Q: This site on the DUF268 domain-containing protein from Helicobacter offers a strand's backbone hydrogen bonds, flanked by greasy side chains and bordered by charges. How does a 93-residue minibinder satisfy all three?

Target: MEHFGLGRYGDPIEPDAWEKALKSFQRVLKSKGRLFFSVPVASEDRLCFNAHRIYKPQSIIDVLDEMQIIEMGYIPDTLDVVECMKWENESLQINQNAIASLPAPHKRSYCTGLFAFEKK

Starting binder: GKFRFYITKGKPVTFGGKVKIESKEENSIIIIIQIGNTIFVMLAPSKKLAKKVVKIFFKRAFDEIKKEGLDEEDIEELLYYLEKIEDWLLEED

Co-folded model of the target and the binder:
Amino acid sequence: MEHFGLGRYGDPIEPDAWEKALKSFQRVLKSKGRLFFSVPVASEDRLCFNAHRIYKPQSIIDVLDEMQIIEMGYIPDTLDVVECMKWENESLQINQNAIASLPAPHKRSYCTGLFAFEKK
Amino acid sequence: GKFRFYITKGKPVTFGGKVKIESKEENSIIIIIQIGNTIFVMLAPSKKLAKKVVKIFFKRAFDEIKKEGLDEEDIEELLYYLEKIEDWLLEED
């Protein structure tokens, strides 16, 4: 397996600060371009001292203010994907019970959020 | 190019000369895949979780390929890189 890099210089991004990286991806995507990504999620935002930030899903959606959420879900400790949102037929379908089932953030016990957005 | 693939363990990735992604956790896996006007960015704390995330995103990638107008040769190339990524995830530990 090879490790590839494109270069060393661009906007500085503090470790584990996904907001700036997401804004950068939003900026470089063309209209109708899509961004799929994973980040830690929980019922509330948390900055972990020795780890990454953990986000409530709405905080991620708010950061990407030039994009339309297409799909959101998470992978809990049981590893079964929980589907939360899906954009279909010009309408966002939301499973609010699934979102409410997100646990409170813990340092080493958090879900993996899965997001898909489309650039407006 | 039509495809760009980045995979690393514990080291930062700079995408497009502008976006740097890193994790302070030594075993975290970062995978970035660009297919035309679609970008996938994965950060996973373990190879097991990374493999699951990759499978989910590649299912979505095939759905997106139809919109990007990729031909059979491009699809074969994508499948080749998926196998390489999965093999890499299985080699250590």

A: All structures and binding effects here are computed, not measured in a laboratory. The binder's strand around Ile39 and Val41 pairs with target Arg34, Phe36 and Ser38. On one side, binder Phe15, Val19 and Ile21 cover target Phe25. On the other, the binder's first helix lies over target Phe36 and Leu114. Each step tests a binder mutation against the working design, the best so far.

Q: Lys52, in that helix, rests against target Ile75 and Leu79 and hydrogen-bonds to the Leu79 backbone. Is Lys52→Gln better, worse or equivalent?

A: Equivalent, by prediction, so Lys52 stays. Glutamine keeps the hydrogen bond and the Ile75 contact. Packing on Leu79 goes, while binder Ile56 picks up target Val81. The charge seems dispensable.

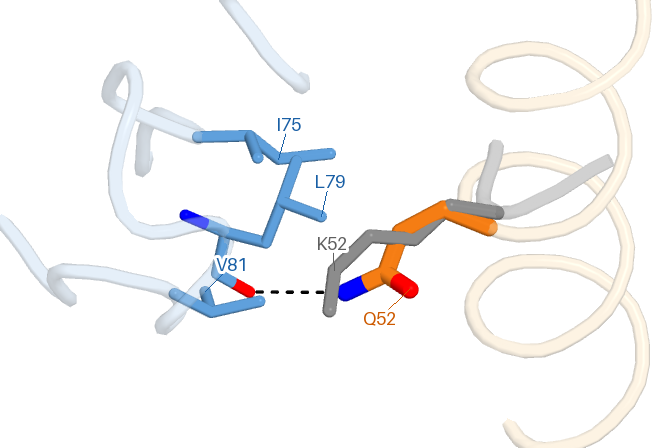
Lys52→Gln near target Ile75, Leu79 and Val81, with the old side chain gray, the new one orange and target residues blue. The close-ups each come from a single predicted structure, whose polar contacts are dashed; the discussion ignores those that don't recur across predictions.

Q: Loop residue Glu22 grazes target Asp16. Would Glu22→Asn beat the working design?

A: Probably not; they are predicted to be even. The binder shifts and asparagine merely brushes target Pro12, so neither side chain appears to grip.

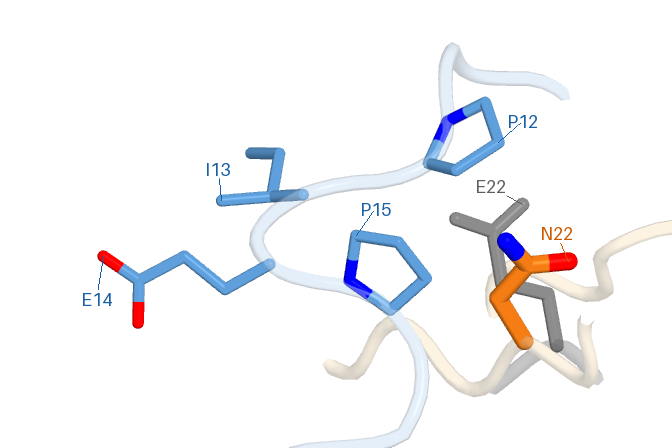
Glu22→Asn beside target Pro12, Ile13, Glu14 and Pro15.

Q: Phe3, in the first strand, has no stable target contact. Should Phe3→Ile be kept?

A: It is optional, as predicted binding seems unaffected, and it is left out. Isoleucine makes no lasting contact either.

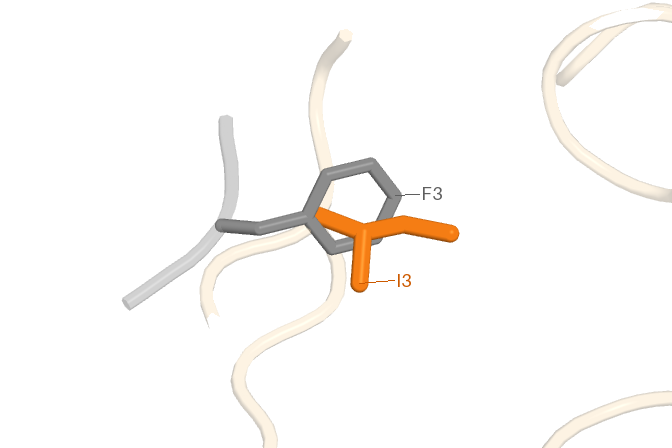
Phe3→Ile, with no target residue near enough to draw.

Q: Lys67, in the first helix, sits near the like charge of target Arg34. Any benefit from Lys67→Arg?

A: Yes, a predicted benefit, and it joins the working design. The pose adjusts, and arginine hydrogen-bonds to the backbone of target Lys32 and lies against Arg34. Its broad, flat guanidinium group probably gains enough from these contacts to offset the remaining repulsion.

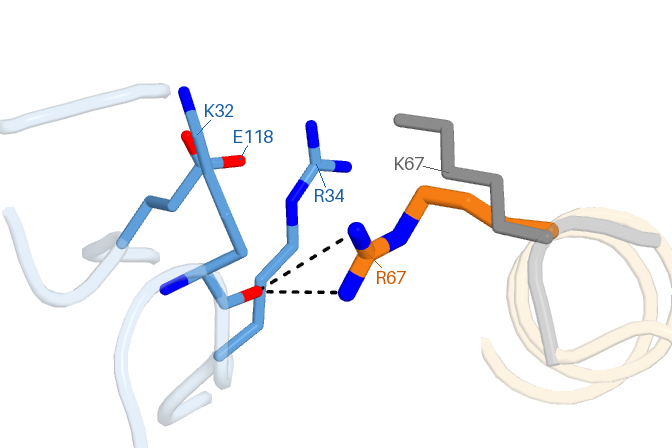
Lys67→Arg near target Lys32, Arg34 and Glu118.

Q: With Arg67 now holding target Lys32 and Arg34, how does Arg67→Tyr compare?

A: It is a worse binder, by prediction. Tyrosine finds no steady partner and the binder moves. Binder Ala61 replaces Arg60 against target Phe36, and binder Glu25 loses a hydrogen bond to target Asn50. A flat ring is apparently no substitute for arginine's flexible reach.

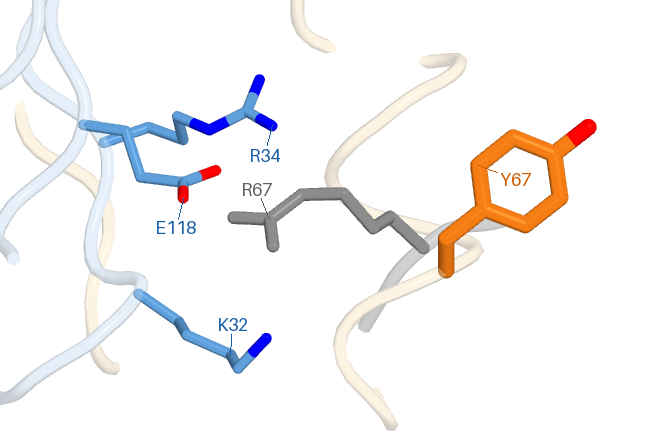
Arg67→Tyr near target Lys32, Arg34 and Glu118.

Q: Arg67→Glu would reverse the charge facing target Arg34. Would it outperform the working design?

A: Probably not; it is expected to fall short. The pose shifts and no stable salt bridge forms. Glutamate is shorter and cannot donate arginine's hydrogen bond, which likely matters more than charge matching.

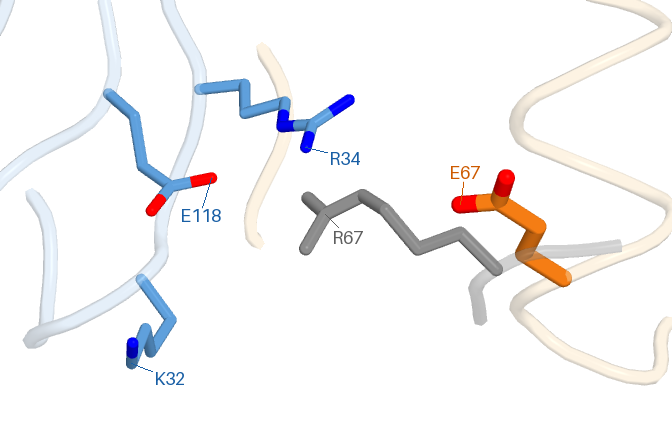
Arg67→Glu near target Lys32, Arg34 and Glu118.

Q: Loop residue Lys24 leans on target Ala51. Is Lys24→Arg worth adopting?

A: It is optional; predicted binding hardly changes, so lysine stays. Arginine keeps Ala51 and also touches target Glu14, but without a salt bridge.

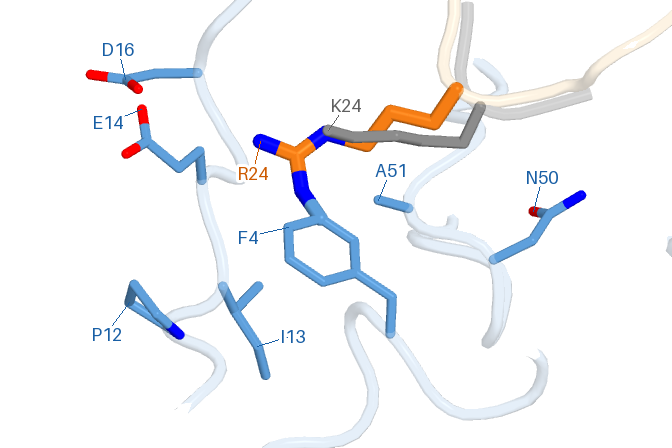
Lys24→Arg near target Glu14, Asn50 and Ala51.

Q: Asn37, just before the pairing strand, touches target Lys30 and Gly33, hydrogen-bonds to the Lys30 backbone and pairs main chains with target Arg34. Does Asn37→Glu help?

A: No benefit and no harm is predicted, so Asn37 stays. Glutamate keeps the pairing and forms a salt bridge with Lys30, but gives up the bond to that residue's backbone and the Gly33 contact. Binder Glu25 also releases target Asn50. The gain and losses may cancel.

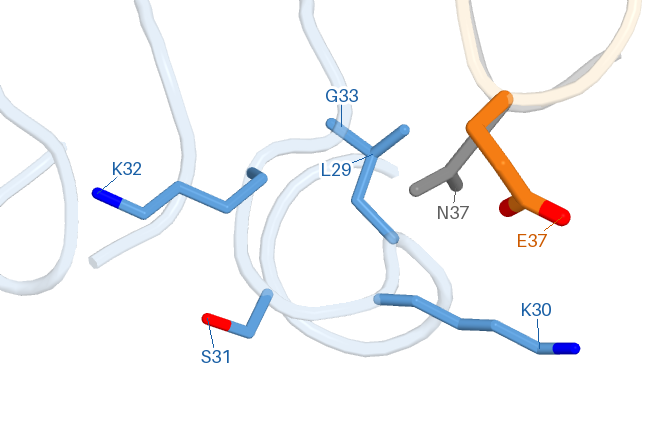
Asn37→Glu beside target Leu29 through Gly33.

Q: Glu26, in a loop, has no steady hold on the target. How does Glu26→Lys rate?

A: It is a better binder, by prediction, and is carried forward. Lysine makes no steady contact itself, but its neighbors change. Binder Ile21 now packs against target Trp18, binder Glu22 makes a backbone hydrogen bond to Trp18, and binder Glu25 trades target Asn50 for Tyr110. Reversing a charge in this glutamate-rich loop may help it settle.

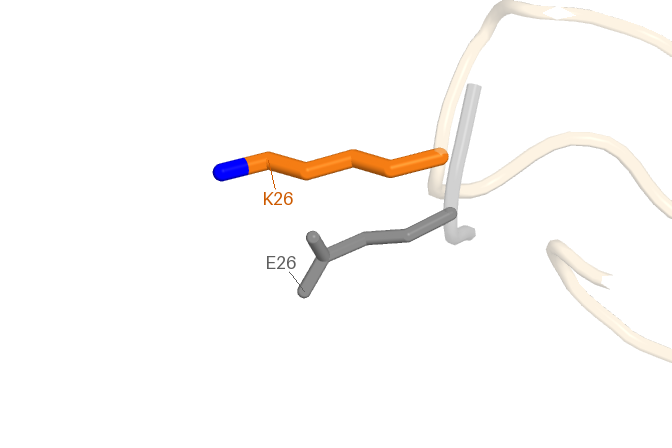
Glu26→Lys, with no target residue near enough to draw.

Q: Ile30, in the fourth strand, also lacks a stable target contact. Would Ile30→Arg bind more tightly?

A: Probably not; it is predicted to bind more weakly. Arginine reaches target Leu6, and binder Asn37 bonds to the target Ser31 backbone, but the pose shifts and binder Val19 leaves target Ala21, Ser24 and Phe25. Isoleucine may support the sheet that positions Val19.

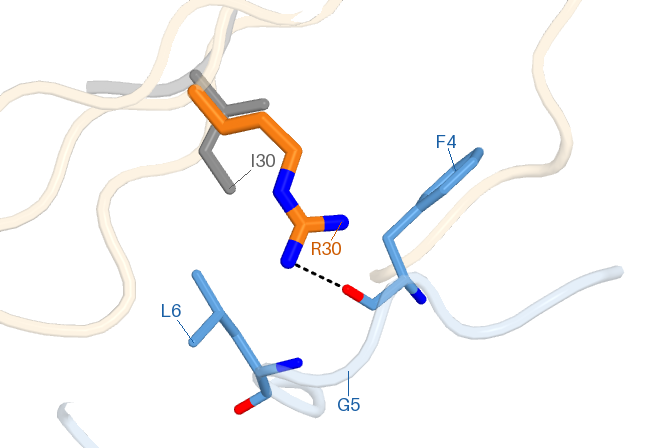
Ile30→Arg near target Phe4, Gly5 and Leu6.

Q: Gln34, on the same strand, has no regular partner on the target. Should Gln34→Lys go in?

A: It is optional, with no predicted effect, and is not adopted. Lysine finds no partner either.

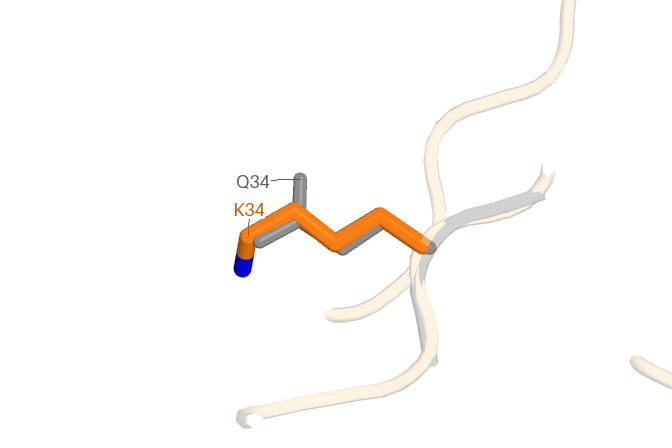
Gln34→Lys, with no target residue near enough to draw.

Q: Tyr80, in the second helix, does not hold the target. Anything to gain from Tyr80→Phe?

A: Neither gain nor loss is predicted, so tyrosine remains. Phenylalanine also stays out of the interface, and the hydroxyl seems unimportant.

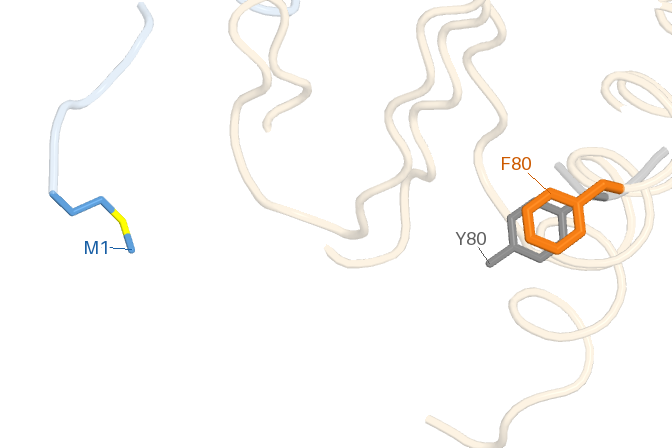
Tyr80→Phe near target Met1.

Q: Val41, in the pairing strand, packs against target Trp18 and Phe25 and bonds through its backbone to target Phe36 and Ser38. Is Val41→Ala stronger, weaker or the same?

A: Weaker, in the predictions. Alanine keeps the backbone bonds and Phe25 but no longer reaches Trp18. Binder Glu22 also loses Trp18 and binder Lys52 loses target Ile75, though binder Asn37 gains a bond to target Ser31. Valine's branched side chain probably fills space that a methyl leaves empty.

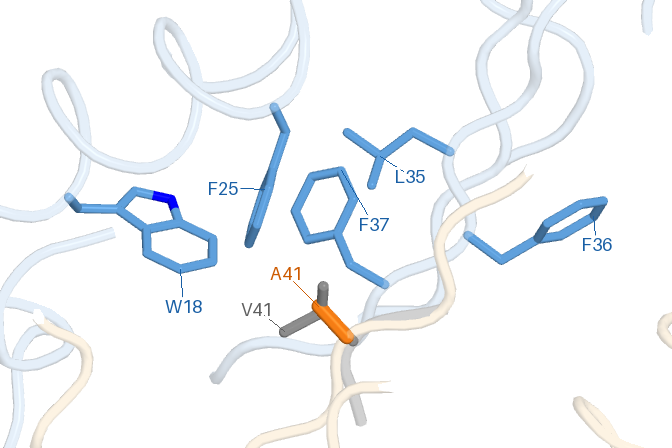
Val41→Ala among target Trp18, Phe25, Leu35, Phe36 and Phe37.

Q: Phe57, in the first helix, nestles against target Phe36, Phe37 and Leu114. Would Phe57→Met come out ahead?

A: Probably not; it is predicted to fall behind. Methionine retains only Phe37 and the pose shifts. Binder Asn37 gains a bond to target Ser31, while binder Glu22 and Glu25 lose theirs to target Trp18 and Tyr110. A slim chain seems unable to cover the patch as the ring does.

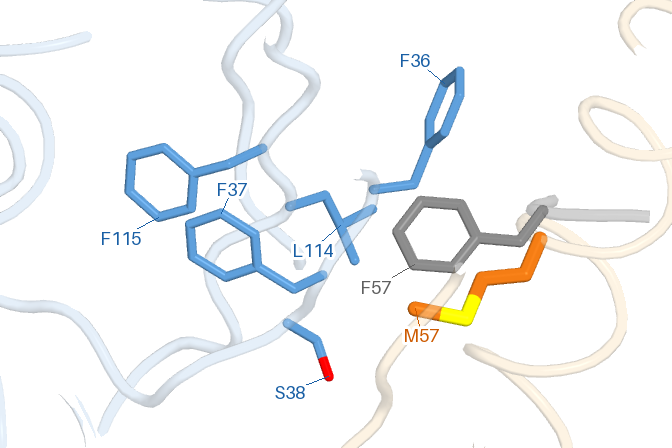
Phe57→Met near target Phe36, Phe37 and Leu114.

Q: Arg67 still bonds to the target Lys32 backbone and lies along target Arg34. Should Arg67→Ala be taken up?

A: No; it seems to undermine predicted binding. Alanine reaches neither, and binder Ile21, Glu22 and Glu25 lose their holds on target Trp18 and Tyr110. As with tyrosine and glutamate, removing the repulsion apparently does not repay the lost contacts.

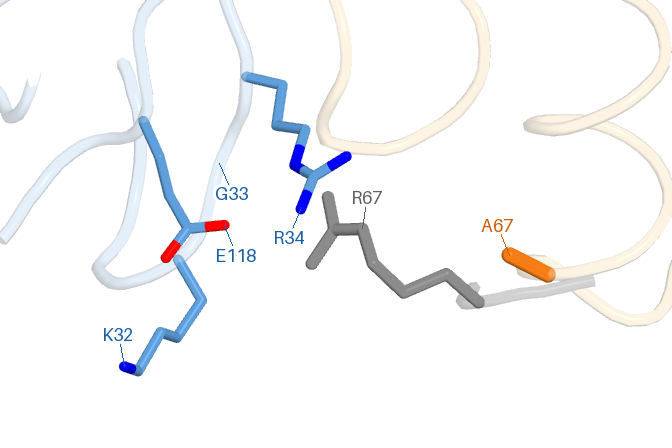
Arg67→Ala near target Lys32, Gly33, Arg34 and Glu118.

Q: Glu22 now has its backbone hydrogen bond to target Trp18. Any advantage in Glu22→Lys?

A: None is predicted, nor any harm, so glutamate stays. Lysine only skims target Glu14, Asp16 and Trp18. The backbone bond goes, as do the contacts of binder Glu25 with target Tyr110 and binder Lys52 with target Ile75. The contacts do not explain the tie, which cautions against blaming those same losses in other steps.

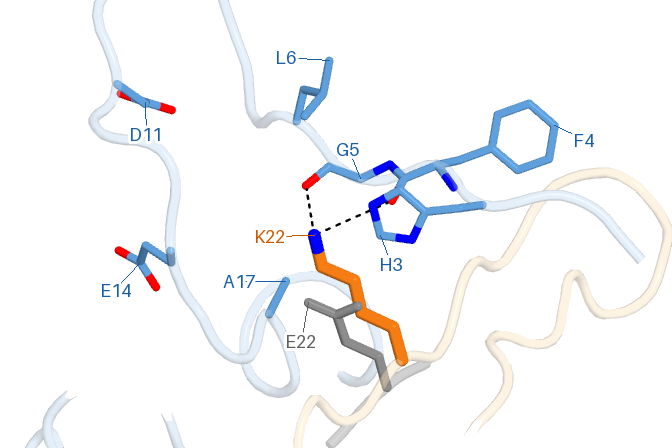
Glu22→Lys near target Asp11, Glu14 and Ala17.

Q: Val19, in the third strand, sits against target Ala21, Ser24 and Phe25. Where does Val19→His land?

A: Below the working design in predicted binding. Histidine touches only Ser24. Binder Glu22, Glu25 and Lys52 also lose contacts with target Trp18, His52 and Ile75, respectively. A larger, polar ring likely fits this mostly greasy helix face poorly.

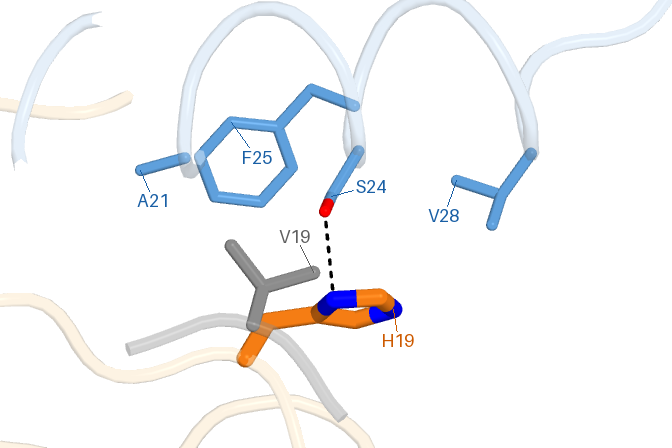
Val19→His near target Ala21, Ser24, Phe25 and Val28.

Q: Back at Phe57, against target Phe36, Phe37 and Leu114, would Phe57→Ile improve on the working design?

A: Probably not; weaker binding is predicted. Isoleucine makes no stable target contact, and the binder's loop loses its bonds to target Trp18 and Tyr110. Together with methionine, this suggests that the spot needs the ring's size and shape as well as its hydrophobicity.

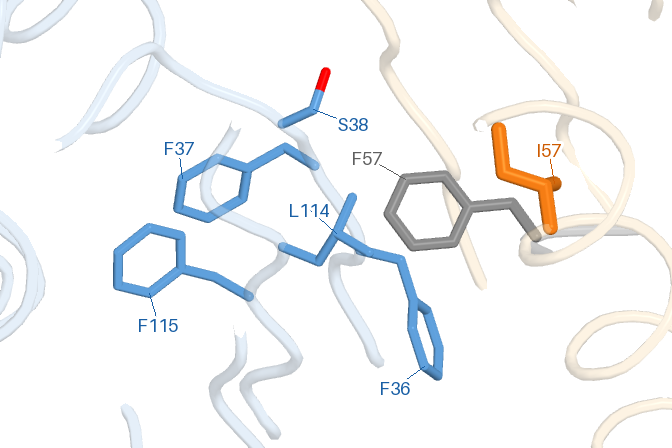
Phe57→Ile near target Phe36, Phe37 and Leu114.

Q: Which design is best overall?

A: The one carrying Lys67→Arg + Glu26→Lys. It is predicted to bind far better than the start, with a confidently modelled interface.

Final binder: GKFRFYITKGKPVTFGGKVKIESKEKNSIIIIIQIGNTIFVMLAPSKKLAKKVVKIFFKRAFDEIKREGLDEEDIEELLYYLEKIEDWLLEED

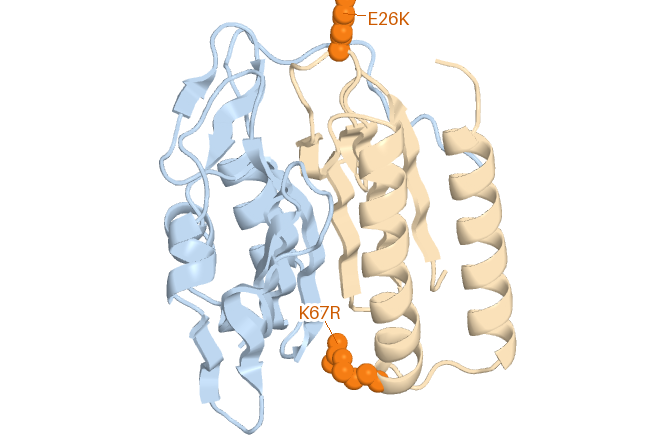
The final complex, with the target pale blue, the binder pale orange and side chains that differ from the start as orange spheres.

Q: What does this target want from a binder?

A: The predictions favor a strand paired with target Arg34, Phe36 and Ser38, with close hydrophobic packing on both sides. On the binder, that means compact, branched valines at 19 and 41 against target Phe25 and its neighbors, and phenylalanine at 57 against target Phe36, Phe37 and Leu114. Binder Ile39 and the salt bridges from binder Arg60 and Glu64 to target Glu71 and Arg34 also feature, though they are untested.

At the rim, the predictions favor arginine at binder position 67, reaching the target Lys32 backbone, and lysine at 26, which seems to act indirectly. Binder positions 3, 22, 24, 34, 37, 52 and 80 tolerate the mutations tried. The changes to avoid are shrinking Val41, putting a polar ring at 19, swapping Phe57 for an aliphatic side chain, putting arginine in place of Ile30, and trading Arg67 away simply to remove a like charge.